# Designing a minibinder for the copper chaperone PCu(A)C

A methionine, its flexible sulfur-bearing side chain projecting from a β-strand, marks the binding site on PCu(A)C, a copper chaperone from Alphaproteobacteria. Around it lie other methionines, histidines and a loop carrying arginines.

The target sequence, which may be one domain of the protein: MKKIIIALMMLASFQSVSSAQENKIVISNQWARPILVAGRPGGAYFKIENKGNTADKLMSVTSTASPRLEIHEHTMKDGVMKMSQVDYIEIGPGENVELKPGGYHIMIFDTATQYKDGDQIDLTLHFEKAGAITKTVNVTSTAPTSEN

The starting design, a 93-residue minibinder: EKVLKVVEYEAKNYTMRFRIGEKIAIVDVNFTKEPTKKDMYIALEDAKKILLFLFLDLKKVQVRGVKRDGRKVRFYLRLVKEGDDENEPVDLQ

Here is the predicted structure of the unmutated complex.
């Protein structure tokens, strides 16, 4: 009886599941434009990297700085800038999407205060699968990395 | 006034075409149906917000004229920059 118990304990295997990278979203290069007059529209930008094995969607963005943030897209067609609000940004598995001036961006409306160079804004990004990701975003007149 | 930039904006109940010059923007709005005064006010505020977003050097946007023909509305908007005299006359075209 004692030898059987020892054998059963040795069969307690390493059933640790190796981590799957499903829904792994990485946010980087986050920054926001100055809002030098309270309530003037602002913009926020970041890079979304999906390191997981399933597609995900950025569905909305919220902040304590503003009651209204929207996902917008700027495109150029025949020398004309076209602007629209979009419902979401899809990021395929292994893909990334950069929000930048002249592309996708977050519109920030109706702030109660100014936001100057060196200030910070919290953004909570709401993904369909990854859930909520909160980032502290620096306010600056230029992107935090070289744009060339 | 020379047009420096053209912008189009699509919303649920209208489209806008901005012809943006140095001191004036002309905004042509095509509503999907005959607009109320409230619809026109909302469109005007959206147009101002879009201009203020696009041009960081703007201090304010002032309405200088409005024309309406059925579902089409045109706004004439003065673009006031820091250092401008808000009362200085401008050519509306």

All structures and changes in binding described here are computed predictions, not measurements.

At the start, the binder's first strand pairs with the target strand that carries Val80 to Met83. The binder's helix sets Phe53 against the target's Arg33, Pro41, Gly42, His105 and Met107, and the loop after it runs past target Arg40. Each variant is made from the best design so far, called the reference, and compared with it.

## The helix and the loop after it

What's the likely effect of K59Q? No real change in binding is predicted. Lys59, on the binder's fourth strand, only grazes target Arg40, and glutamine makes no lasting contact. Removing a positive charge near an arginine can relieve repulsion, but these residues probably meet too little for it to matter. The starting design remains the reference.

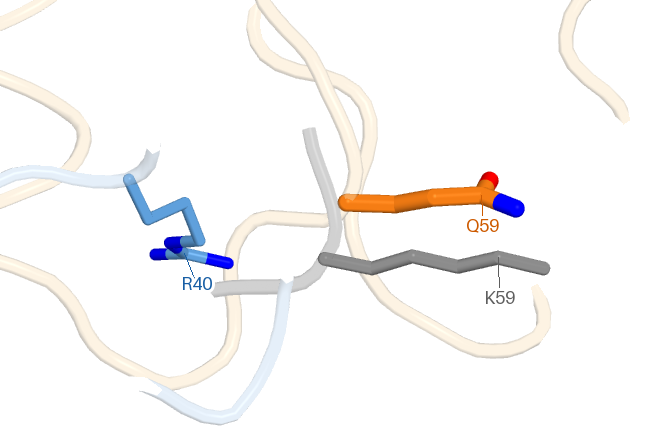
K59Q beside target Arg40, with the old side chain in gray, the new one in orange and the target in blue. Each close-up shows one of several predicted models, with close polar atoms joined by dashes; the text goes by what most predictions agree on, which may be fewer bonds.

In which direction does F53N+L54V shift affinity for the target? Downward; predicted affinity drops sharply, and the variant is set aside. On the binder's helix, Asn53 hydrogen-bonds to target Arg33 and still meets Pro41 and Met107, but the ring's packing against Arg33, Gly42 and His105 is gone. Binder Val54 touches target Met83 as the leucine does. A small polar amide seems a poor substitute for a broad ring, although the swaps are not tested separately.

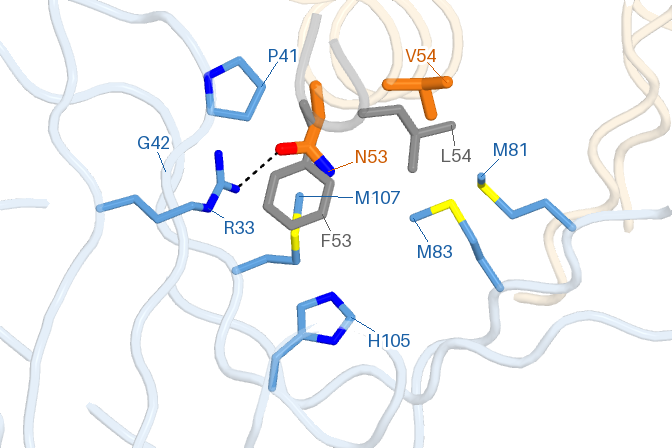
F53N+L54V among target Arg33, Pro41, Gly42, Met83, His105 and Met107.

What happens to binding in the L56P variant? It is predicted to stay put, so the reference stands. In the binder's loop, Leu56 rests against target Arg33, whereas proline makes a backbone hydrogen bond to target Arg40. That arginine also gains a bond to the backbone of binder Lys59 and loses its bond to binder Leu52. The exchanges appear to cancel.

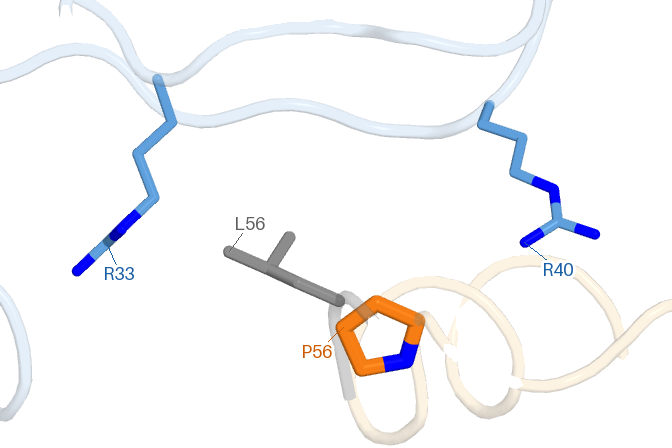
L56P with target Arg33 and Arg40.

If we introduce F53L+L54Q, should we expect the binder to improve? No, expect a steep decline. Binder Leu53 keeps the backbone hydrogen bond to target Arg33 and lies against Pro41, Gly42 and Met107, but loses the packing with Arg33 and His105. Binder Gln54 only brushes target His74, Met81 and Met83, where leucine sits against Met83. A new contact between binder Leu52 and target Pro41 does not compensate. Reduced nonpolar coverage at either position could be responsible, and neither swap is kept.

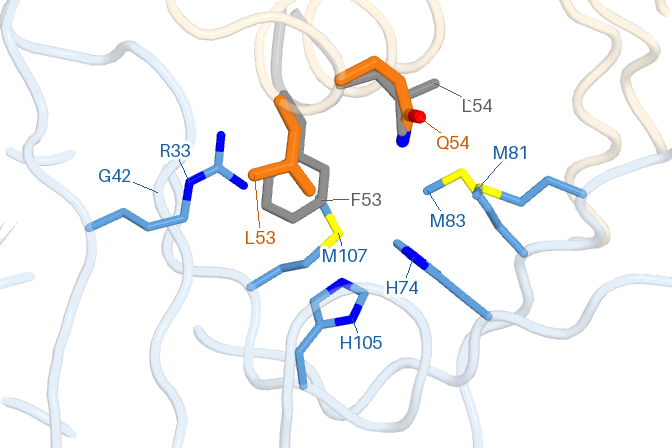
F53L+L54Q with target Arg33, His74, Met81, Met83, His105 and Met107.

What's the likely effect of F53Q alone? A large loss in predicted binding, which leaves the reference unchanged. Binder Gln53 retains contact only with target Met107, giving up Pro41, Gly42, His105 and Arg33, including the backbone hydrogen bond. Here the loss belongs to a single swap. It suggests that this patch favors a broad, flat side chain that can lie across proline, glycine and histidine.

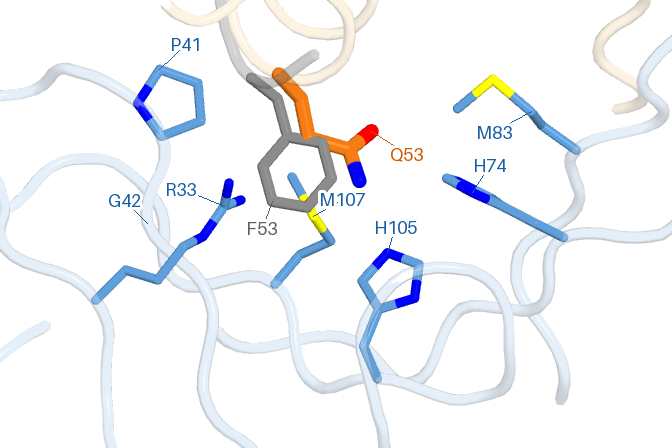
F53Q facing target Arg33, Pro41, Gly42, His105 and Met107.

## The paired strand and the sheet behind it

Which way does E10V move affinity? Upward; affinity is predicted to rise. Glu10, on the binder's first strand, offers only a backbone hydrogen bond with target Met83. Valine keeps it, extends the backbone pairing to Gln85 and nestles against Lys82 and Ser84. Further back, binder Val6 loses its backbone bond with target Met81, and binder Val7 its contact with Met83. Valine's preference for β-strands and its added packing plausibly outweigh those losses. This variant becomes the reference.

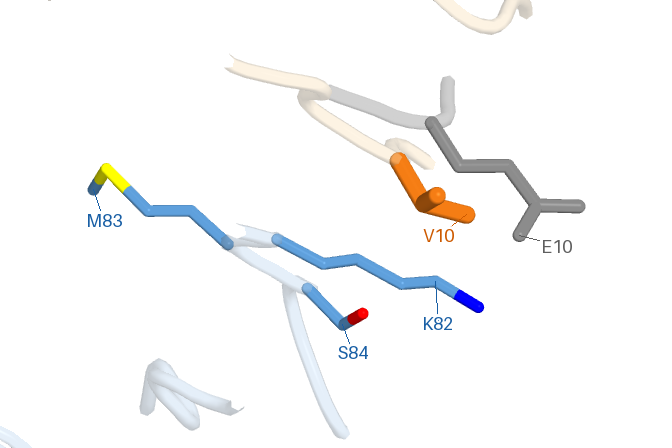
E10V alongside target Lys82, Met83 and Ser84.

What happens to binding with I24V? It likely stays where it is, according to the prediction. Position 24 lies on the binder's third strand, and neither isoleucine nor valine holds a contact with the target. The fold appears to tolerate losing a methyl group, but the swap is not carried forward.

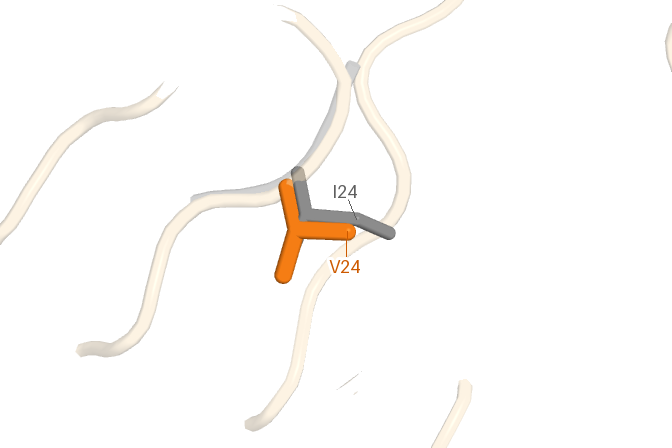
I24V, with no target residue near enough to be drawn.

Should we expect I20V+L58I to improve the binder? Yes, an improvement is expected, and both swaps enter the reference. Position 20, on the binder's second strand, has no steady contact with the target before or after. In the binder's loop, Ile58 makes the same backbone hydrogen bond to target Arg40 as leucine. The contacts do not explain the gain, and neither swap can be credited alone.

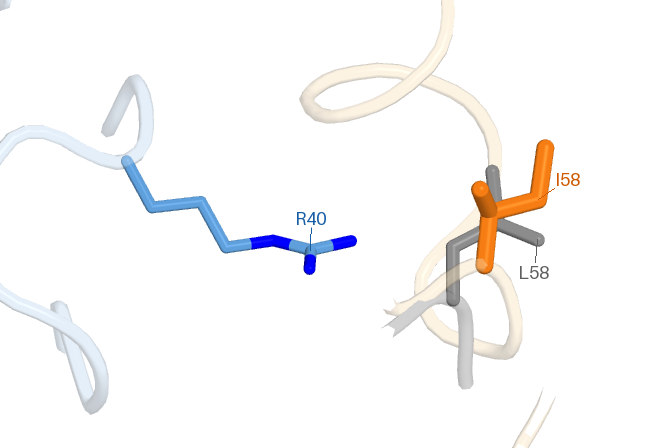
L58I next to target Arg40.

## Where strand and helix meet the target

What's the likely effect of Y9H+F53Y? A loss in binding is predicted, so the reference stays. On the binder's strand, Tyr9 lies against target His72 and Met83, and histidine trades that packing for a hydrogen bond to the Met83 backbone. On the helix, Tyr53 keeps target Pro41, Gly42, Met107 and Met83, which Phe53 also reaches in the current reference, but loses Arg33 and His105. Binder Val10 picks up target Lys82, a contact that comes and goes between designs. The smaller ring at 9, an awkwardly placed hydroxyl at 53, or both may account for the decline.

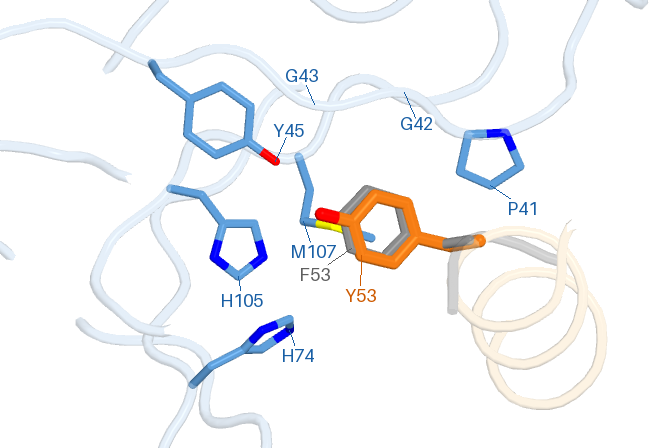
F53Y among target Pro41, Gly42, Gly43, Tyr45, His74, His105 and Met107.

In which direction does Q62N+E86P shift affinity? Neither; predicted affinity is about the same, and the pair is not adopted. Binder position 62 is on the fourth strand and position 86 is in a loop. Neither engages the target with its old or new side chain, which probably explains the flat result.

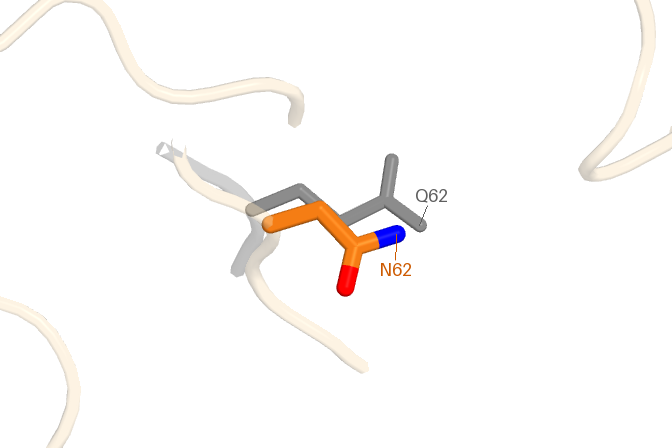
Q62N, with no target residue within drawing range.

If we introduce E8Y+L52Q, should the binder improve? No, expect a decline, and the reference holds. Binder Tyr8 preserves the backbone pairing with target Met81 and Met83 and the packing against Val80 and Lys82. Binder Gln52, like leucine, leans on target Arg40 and bonds to it through the backbone. These unchanged contacts leave the loss unexplained. Removing a negative charge near Lys82, which forms a salt bridge with Glu8 in the starting design, may play a part, as may making position 52 polar.

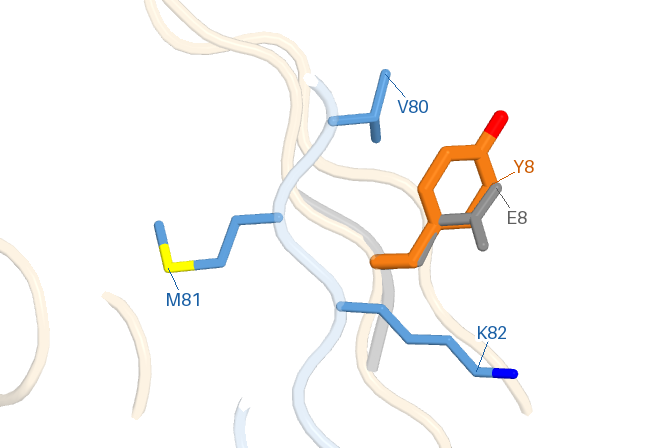
E8Y beside target Val80, Met81 and Lys82.

## The periphery of the interface

What happens to binding with E86P on its own? It is expected to hold steady, and the swap is left behind. Proline can stiffen a loop, but this binder position stays clear of the target either way. Elsewhere, binder Lys12 comes to rest against target Gln85, with no evident benefit.

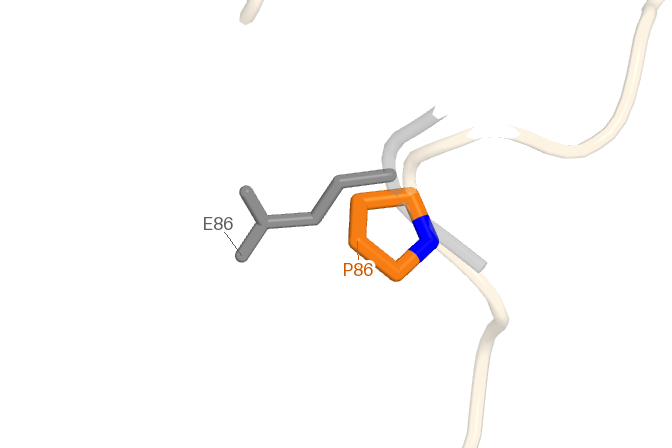
E86P, with no target residue close enough to appear.

What's the likely effect of K67E? No real change in predicted binding, so the reference is retained. The swap reverses a charge on the binder's fourth strand, where neither lysine nor glutamate has a stable partner on the target. The charge is presumably too remote to count.

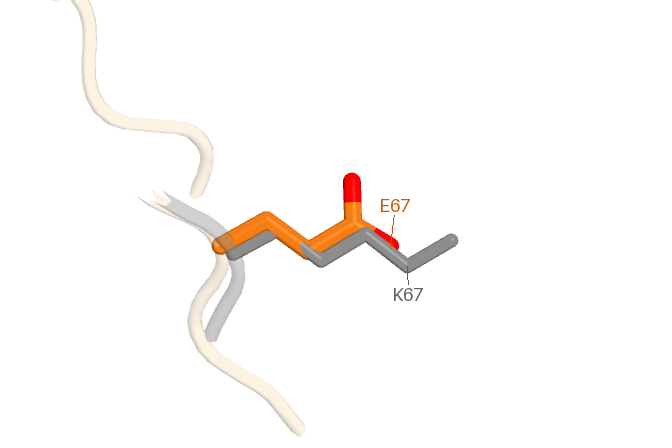
K67E, with no target residue nearby to show.

## The center of the interface

Which way does V10E+L52A+F53K move affinity? Downward; predicted affinity falls a long way, and the variant is discarded. In the reference, binder Val10 pairs with the target strand, Leu52 lies against target Arg40, and Phe53 covers the patch around target Pro41 and Met107. The variant cannot be placed reliably on the target, so its contacts are unknown. It undoes a favorable swap, shortens Leu52 and puts a positive charge where the ring meets target Arg33. Any of these could contribute.

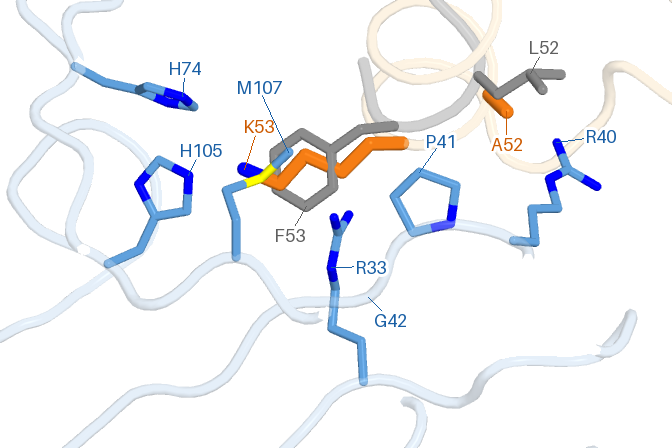
L52A+F53K with target Arg33, Arg40, Pro41, Gly42, His105 and Met107.

If we introduce Y9F+V10W+F53W, should we expect the binder to improve? Yes, improvement is expected, and this variant becomes the reference. Binder Phe9 stays against target His72 and Met83 without the hydroxyl. Binder Trp10 keeps the backbone pairing with Met83 and Gln85 and covers Lys82 as well as Ser84. Binder Trp53 loses the backbone hydrogen bond to target Arg33, but retains all of phenylalanine's packing partners and adds Gly43.

Elsewhere, binder Lys12 meets target Gln85, binder Leu52 reaches target Gly39, and the backbone of binder Leu56 bonds to target Arg40. Larger rings probably cover the site more fully, though no single swap can claim the gain.

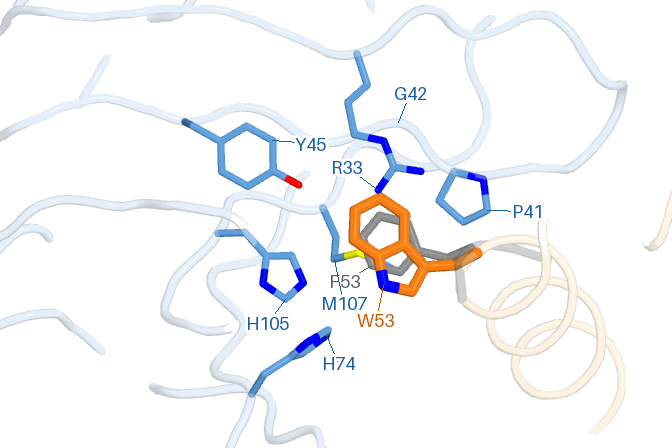
F53W among target Arg33, Pro41, Gly42, Tyr45, His74, His105 and Met107.

## The whole interface

The best design overall carries Y9F+E10W+I20V+L58I+F53W relative to the start. It is predicted to bind far better than the starting design, and its interface is modelled with confidence.

Its sequence: EKVLKVVEFWAKNYTMRFRVGEKIAIVDVNFTKEPTKKDMYIALEDAKKILLWLFLDIKKVQVRGVKRDGRKVRFYLRLVKEGDDENEPVDLQ

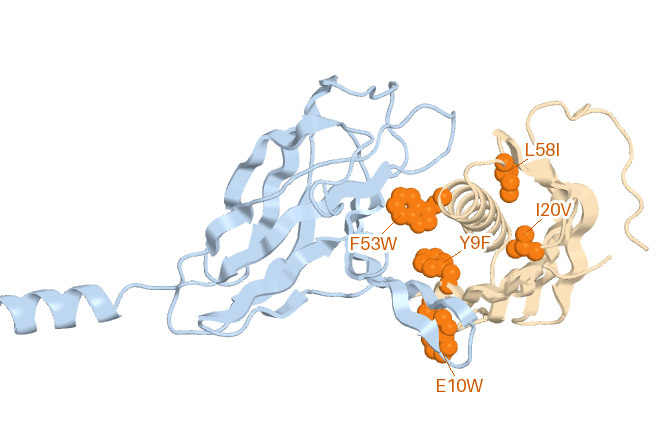
The final complex, with the target in pale blue, the binder in pale orange and the side chains that differ from the start as orange spheres.

The predictions favor a large, mostly nonpolar aromatic side chain at binder position 53, spread across target Arg33, Pro41, Gly42, Met83, His105 and Met107. Phenylalanine serves, and tryptophan appears in the best design. Glutamine there is very costly by itself. Asparagine, leucine, lysine and even tyrosine also look best avoided, though each appears only alongside other swaps.

They also favor a binder strand that pairs with the backbone of target Met81, Met83 and Gln85 through positions 8 and 10. The preferred designs have glutamate at 8, phenylalanine or tyrosine at 9, and valine or tryptophan in place of glutamate at 10. Tyrosine at 8 and histidine at 9 occur only in combinations predicted to bind less well.

Around target Arg40, the favored arrangement uses backbone hydrogen bonds from binder positions 52, 56 and 58, with leucine kept at 52 in preference to glutamine or alanine. The final model also has salt bridges from binder Lys12, Asp46 and Lys49 to target Asp87, Arg68 and Asp110, respectively, although no variant tests them. Variants that change only positions away from the target leave predicted binding about the same.